Tuning an antibody against a Cohnella Rieske protein

The target is a Rieske domain-containing protein from Cohnella: MSEQWNRHEVCAEGELLPGMRKVITIRKQEVVVLNVDGQLYAIQNRCPHMGVPLEYGAVCGTMVPSEPGSHVYGCHNMIIKCPLHGWEYSLESGQNIFALEKVKIRTYKVNVDDNTVYVLTPIR

The starting antibody Fv, numbered sequentially along each chain, is: VH: EVQLQQSGAELVRPGASVKLSCTASGFTLSDYFIHWVKQRPEQGLEWIGRIHAGDGLLRYAPKFQDKATITADTSSNTAYLQLSSLTSEDTAVYYCTRMDSSRKTRDDYWGQGTTLTVSS VL: DIQMTQTTSSLSASLGDRVTISCRASQDISKYLNWYQQKPDGTVKLLIYYTNKLYSGVPSRFSGSGSGTDYSLTISNLEQEDIATYFCQQFFSRNLTFGGGTKVEIK

In silico complex, binder last:
Amino acid sequence: MSEQWNRHEVCAEGELLPGMRKVITIRKQEVVVLNVDGQLYAIQNRCPHMGVPLEYGAVCGTMVPSEPGSHVYGCHNMIIKCPLHGWEYSLESGQNIFALEKVKIRTYKVNVDDNTVYVLTPIR
Amino acid sequence: EVQLQQSGAELVRPGASVKLSCTASGFTLSDYFIHWVKQRPEQGLEWIGRIHAGDGLLRYAPKFQDKATITADTSSNTAYLQLSSLTSEDTAVYYCTRMDSSRKTRDDYWGQGTTLTVSS
Amino acid sequence: DIQMTQTTSSLSASLGDRVTISCRASQDISKYLNWYQQKPDGTVKLLIYYTNKLYSGVPSRFSGSGSGTDYSLTISNLEQEDIATYFCQQFFSRNLTFGGGTKVEIK
């Protein structure tokens, strides 16, 4: 019936409009919450590469696999780029976009209830 | 069928405390936020705060942080508002409500109100 | 806290009139505003949510509009049952606030 989640309060829904970001701390870890075209995402704020805050990363698309000699842009607004060296992570899965890297960022579920944005973490 | 039934009128002396109740029927309280709202005579509505009965999430308006205590008992399907150190400023009608303060409000239910009179 | 101001505390109108009630927020609330009706017996009902969305069961003579800091509720054809006090309420902030109310009477 009820899912076993701790809810961590972020802000009112209206305080996180499209294009806005908020950083909160959960168990000593910074989490950035992003509103990307009305879709809410929550990811760890620390880029694994050099530890820079992902809250300053650009949200964009990326070049996706295509025919040799071709460049295809896709995944618009599904990717966040680390601001230092441009490493790309999926906002949904946290996976580094280039398979050569075994680096993943943590993602969190987001819930809006009674005009309040929450980040969810598992109850043990 | 969904109802919020509030406790009856109260007449109390200054300095005392009172605990008002709000019993839900037609829905399970533990799934929802219950809000409390104050209305002084000839005045507007003031939001006091809210509780999620299922996980205890609480928020109070700053004005009421030291005046009000909101609790819930899921076994009796009842939310409570306790007011302490009563003064004449606490004389009001108090409403409980299952209001969804969001863009997607679909079900808004109010109790009938409880009149509290603080008189020496 | 976001202050909600309804400068008109009461008004009198005739049956059939178009009545407009104004509400101003102390800051931009991005249409996060509801309208409530309180009947003389104390009954409180939601009329309009998120500026202009009609709540279930509310007559279509009620409508809402506005943006930024300025909002209004309109009753297109005032009826006897519309004698009530009307409150705006912002939900942009987690600390909800109401306007002071506008009492509508039949003249």

Every structure and outcome here reflects how a prediction model sees the interface, and none comes from a lab measurement.

What does heavy-chain Asp100→Tyr do? The mutant is predicted to bind more tightly and becomes the parent, the design on which further replacements are made. Asp100, in the CDR-H3 loop, puts a negative charge near the target's Asp114, whereas tyrosine only grazes target Asn115, so the gain probably comes from relieving repulsion. Heavy-chain Ser101 and Arg103 also settle against target Asp114 and Val112 respectively, while light-chain Phe91 loses a backbone hydrogen bond to target Asn115.

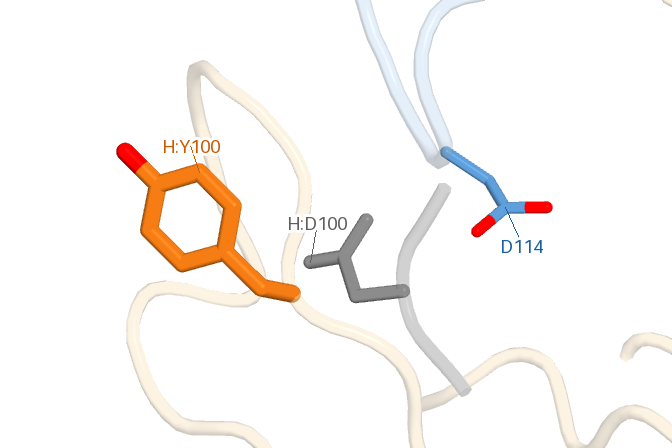
Heavy-chain Asp100→Tyr beside target Asp114, with the old side chain gray, the new one orange and the target blue. Throughout, dashed lines are the polar contacts of just the one model drawn; the text counts only contacts that most of the models share.

How does heavy-chain His52→Asp fare? It is expected to be a much weaker binder, so the parent stays. His52, in CDR-H2, makes only light contact with target Arg7 and Asp113, yet the mutant cannot be placed reliably on the target. A new negative charge near that aspartate may be the problem.

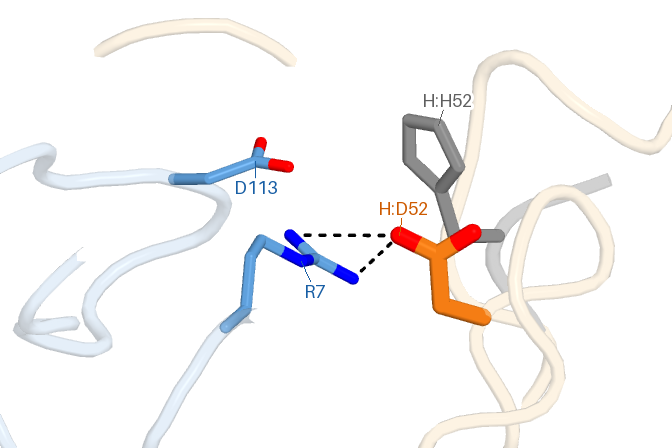
Heavy-chain His52→Asp with target Arg7 and Asp113.

What about heavy-chain Leu57→Tyr/Ser101→Arg? The pair badly underperforms in silico and is dropped. In the parent, Leu57 of CDR-H2 rests against target Arg7 and Tyr118, and Ser101 of CDR-H3 against target Asp114. The mutant has no convincing docked arrangement. Both new side chains are larger and could crowd the interface, but their effects cannot be separated.

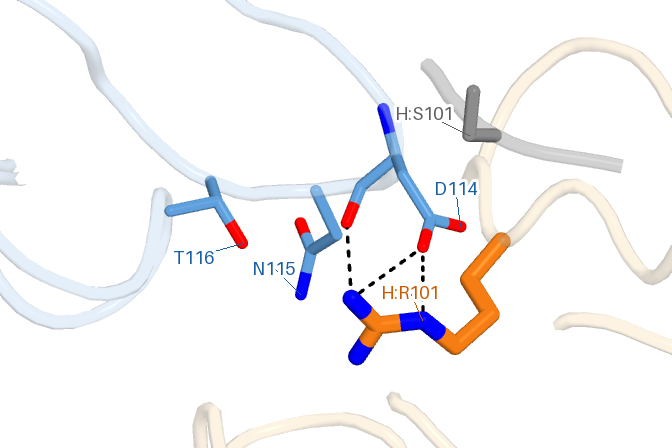
Heavy-chain Ser101→Arg with target Asp114, Asn115 and Thr116.

What follows from light-chain Ser93→Thr? The predicted effect is positive, and this mutant becomes the parent. The CDR-L3 serine just brushes target Ala12, while threonine sits against target Glu15. Its extra methyl group plausibly adds contact surface without giving up the hydroxyl.

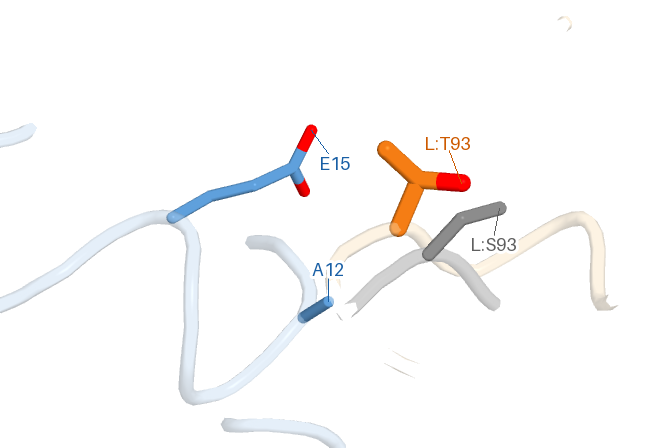
Light-chain Ser93→Thr with target Ala12 and Glu15.

How does the interface respond to heavy-chain Asp55→Trp? The replacement is predicted to weaken binding greatly and is not kept. Asp55, in CDR-H2, forms a salt bridge with target Arg7, and with tryptophan there the model finds no dependable complex. The lost charge pairing, the bulk of the ring or both could be responsible.

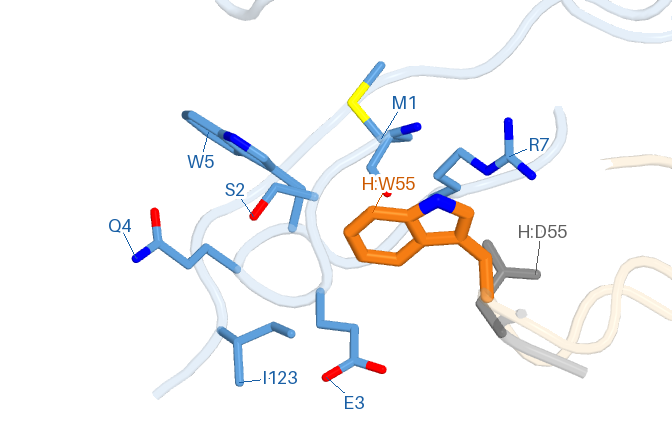
Heavy-chain Asp55→Trp laid onto the parent's pose, with target residues including Trp5, Arg7 and Ile123.

What happens with heavy-chain His35→Gln? This mutant is predicted to bind more weakly, so histidine remains. His35, in CDR-H1, lies against target Asp114 and hydrogen-bonds to it, while glutamine hardly reaches it. Heavy-chain Arg50 also trades a salt bridge with target Glu9 for a hydrogen bond to target Thr116, and heavy-chain Ser101 and Arg103 lose their close fit with target Asp114 and Val112. New contacts from heavy-chain Tyr100 and light-chain Phe91 apparently do not compensate.

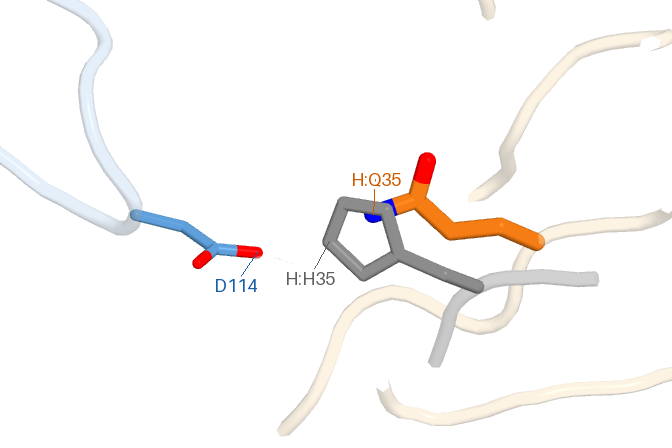
Heavy-chain His35→Gln with target Asp114.

And light-chain Arg94→Gly? The predicted effect is strongly negative, and the parent stands. Arg94, in CDR-L3, stretches along target Glu9, Cys11 and Ala12 and forms a salt bridge with the glutamate. Glycine offers no side chain to cover that surface and may loosen the loop, which could explain why the binding mode becomes uncertain.

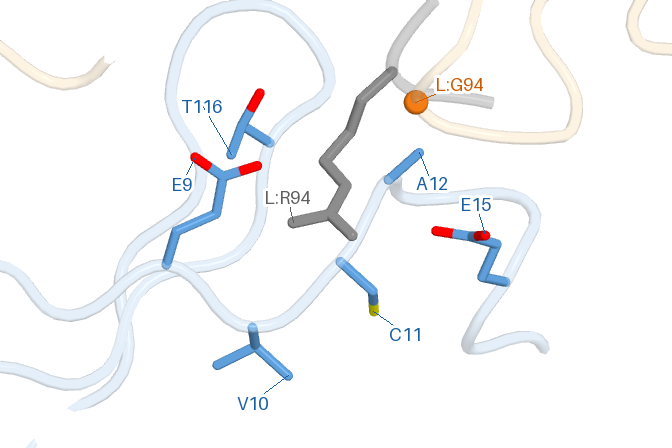
Light-chain Arg94→Gly with target residues including Glu9, Cys11 and Ala12.

Where does heavy-chain Ser102→Thr lead? Predicted binding is essentially unchanged, and serine is retained. At this CDR-H3 position, either residue only skims target Glu13 and Asn115, so the added methyl group seems to find little to engage.

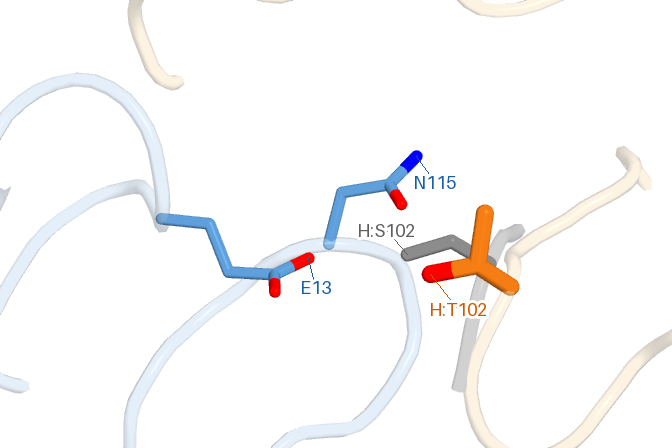
Heavy-chain Ser102→Thr with target Glu13 and Asn115.

What is the effect of light-chain Phe91→Asp? The mutant is expected to be a far weaker binder and is set aside. The CDR-L3 phenylalanine presses against target Asn115, and aspartate hydrogen-bonds to it instead. Heavy-chain Arg50 even gains hydrogen bonds to target Thr116 and the backbone of target Asp114. These contacts alone do not explain the drop, but losing an aromatic surface and partly burying a charge near an acidic patch may cost more than the bonds return.

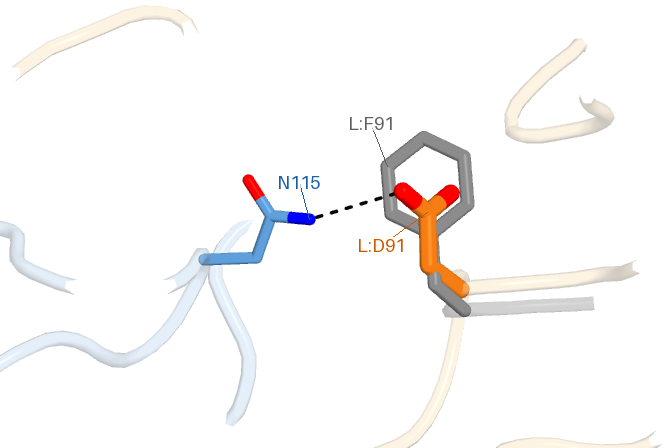
Light-chain Phe91→Asp with target Asn115.

How does heavy-chain Arg103→Trp compare with the parent? It underperforms by a wide margin in silico, so arginine stays. Arg103 reaches from CDR-H3 to form a salt bridge with target Glu13 and lean on target Val112. Tryptophan is nonpolar enough to suit a valine but cannot supply the charge, a possible reason why no trustworthy complex emerges.

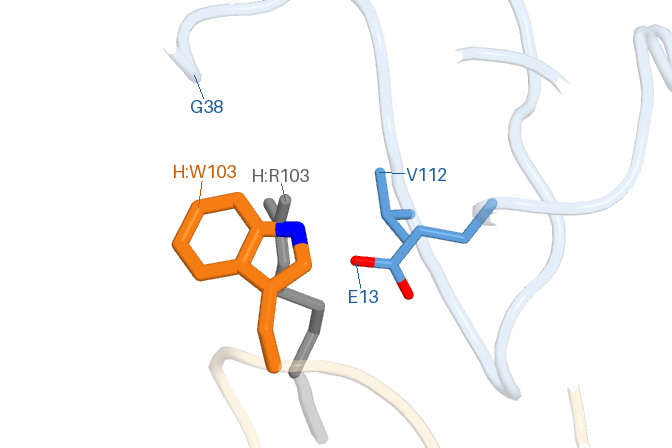
Heavy-chain Arg103→Trp with target Glu13, Gly38 and Val112.

What comes of light-chain Tyr32→Asp? It is predicted to bind much more weakly and is discarded. The CDR-L1 tyrosine covers target Glu13, Gly14 and Leu17, whereas the mutant's position on the target is unresolved. Aspartate removes a broad ring and brings a negative charge toward the glutamate, and either could hurt.

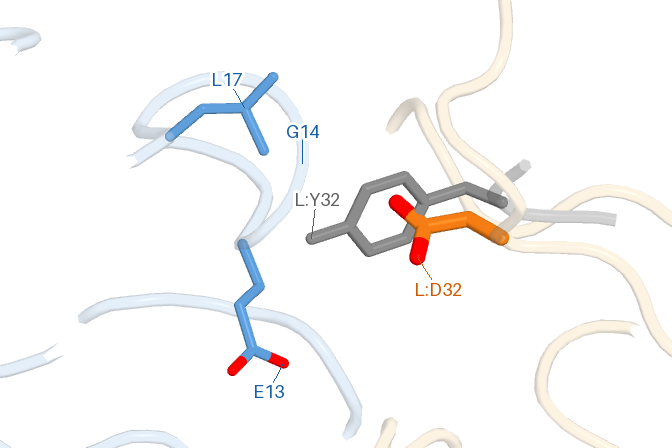
Light-chain Tyr32→Asp with target Glu13, Gly14 and Leu17.

What does heavy-chain Ser101→His do? It is predicted to weaken binding sharply, leaving the parent in place. Serine fits against target Asp114, and with histidine the model cannot settle on a docking. Together with the earlier mutant containing arginine here, this suggests that there is room only for a small side chain.

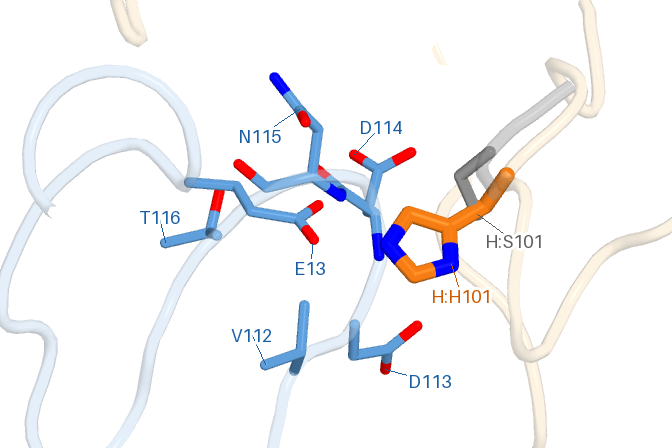
Heavy-chain Ser101→His with target residues including Asp113, Asp114 and Asn115.

How about heavy-chain Tyr100→Trp? It performs about as well as the parent in silico, and tyrosine is kept. Both rings make only glancing contact with target Asn115, and new hydrogen bonds from heavy-chain Ser102 to that residue bring no clear benefit. This supports the idea that removing the original negative charge matters more than the choice of ring.

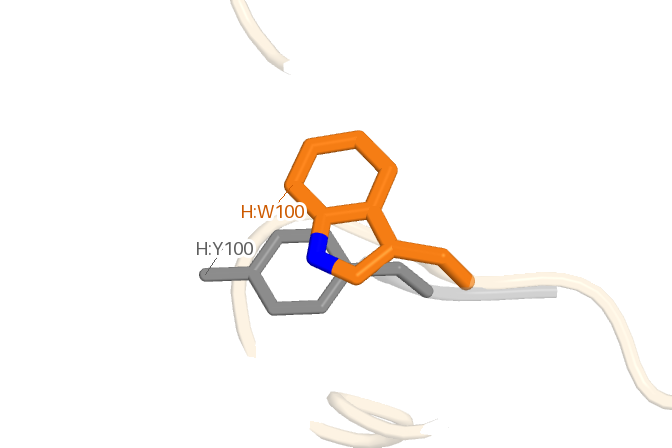
Heavy-chain Tyr100→Trp, with no target residue close enough to be drawn.

What happens with light-chain Tyr32→Thr/Arg94→His? The predicted effect is large and negative, and neither replacement is kept. In the parent, Tyr32 covers target Glu13, Gly14 and Leu17, and Arg94 covers target Glu9, Cys11 and Ala12. The mutant yields no reliable structure of the complex. Shorter side chains may leave both patches poorly covered, though neither replacement can be blamed alone.

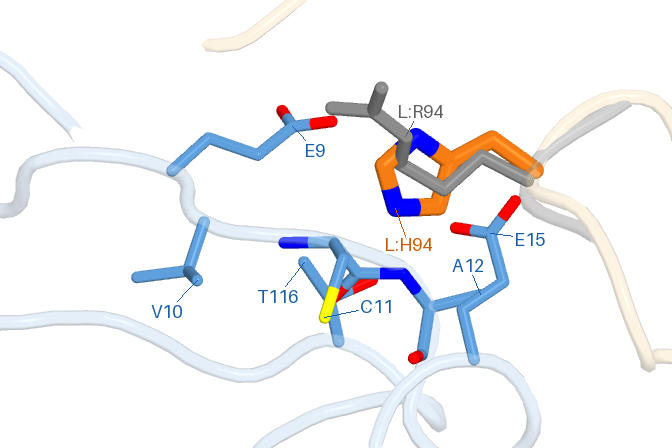
Light-chain Arg94→His with target residues including Glu9, Cys11 and Ala12.

How does heavy-chain Phe33→Tyr/light-chain Arg94→Leu fare? It outperforms the parent in silico, and both replacements are carried forward. In CDR-H1, Phe33 lies against target Asp113 and Asp114, while tyrosine keeps the Asp114 contact and hydrogen-bonds to target Tyr118. Leu94 gives up the salt bridge but still covers target Glu9, Cys11 and Ala12, and adds Thr116.

Elsewhere, heavy-chain Lys104 meets target Asp113, and heavy-chain Thr105 and Arg50 gain hydrogen bonds to target Asp114 and Thr116 respectively. Arg50 loses its links to target Asp114 and Tyr118, and heavy-chain His35 loses its hydrogen bond to that aspartate. Neither replacement can claim the gain alone, but a positive charge at light-chain position 94 appears dispensable in this setting.

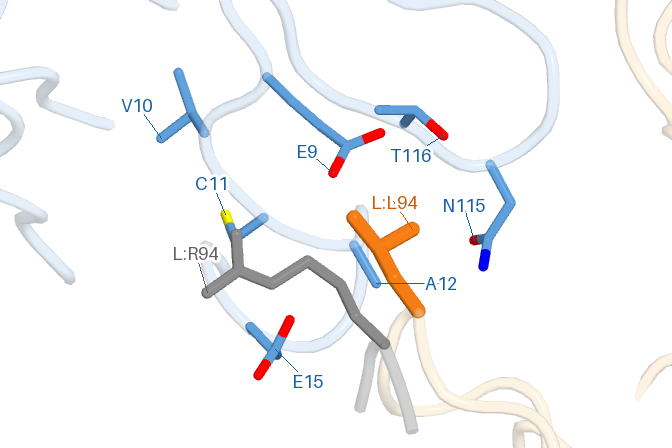
Light-chain Arg94→Leu with target residues including Glu9, Cys11, Ala12 and Thr116.

The best design overall combines heavy-chain Phe33→Tyr/Asp100→Tyr with light-chain Ser93→Thr/Arg94→Leu. It is predicted to bind far more tightly than the starting antibody, with moderate confidence in the modelled interface.

Its sequence is: VH: EVQLQQSGAELVRPGASVKLSCTASGFTLSDYYIHWVKQRPEQGLEWIGRIHAGDGLLRYAPKFQDKATITADTSSNTAYLQLSSLTSEDTAVYYCTRMYSSRKTRDDYWGQGTTLTVSS VL: DIQMTQTTSSLSASLGDRVTISCRASQDISKYLNWYQQKPDGTVKLLIYYTNKLYSGVPSRFSGSGSGTDYSLTISNLEQEDIATYFCQQFFTLNLTFGGGTKVEIK

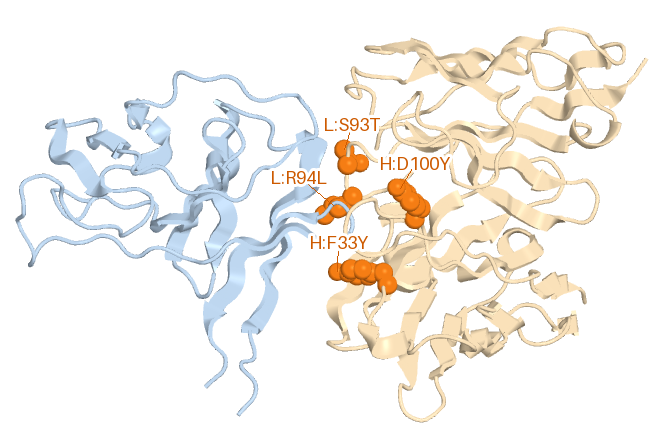
The whole final complex, with the target pale blue, the binder pale orange and side chains that differ from the start as orange spheres.

So what does this target want from a binder? The predictions favor charges matched to a mostly acidic site. Heavy-chain Arg50 and Arg59 pair with target Glu9, and heavy-chain Arg103 with target Glu13, while heavy-chain Asp55 answers the target's basic Arg7. Around target Asp114, they favor a histidine at heavy-chain position 35, a neutral aromatic residue at 100 and a small serine at 101.

They also favor covering the target's surface, with light-chain Tyr32 over target Glu13 and Gly14, light-chain Phe91 against target Asn115 and light-chain Thr93 against target Glu15. Light-chain Leu94, lying along the strand from target Glu9 to Ala12, is favored in combination with heavy-chain Tyr33, which reaches target Tyr118.

The predictions argue against acidic side chains at heavy-chain positions 52 and 100 or light-chain positions 32 and 91, bulk at heavy-chain 101, glycine at light-chain 94, and tryptophan in place of the salt bridges at heavy-chain 55 and 103. In these models, extra hydrogen bonds count for little unless charge and shape also suit the site.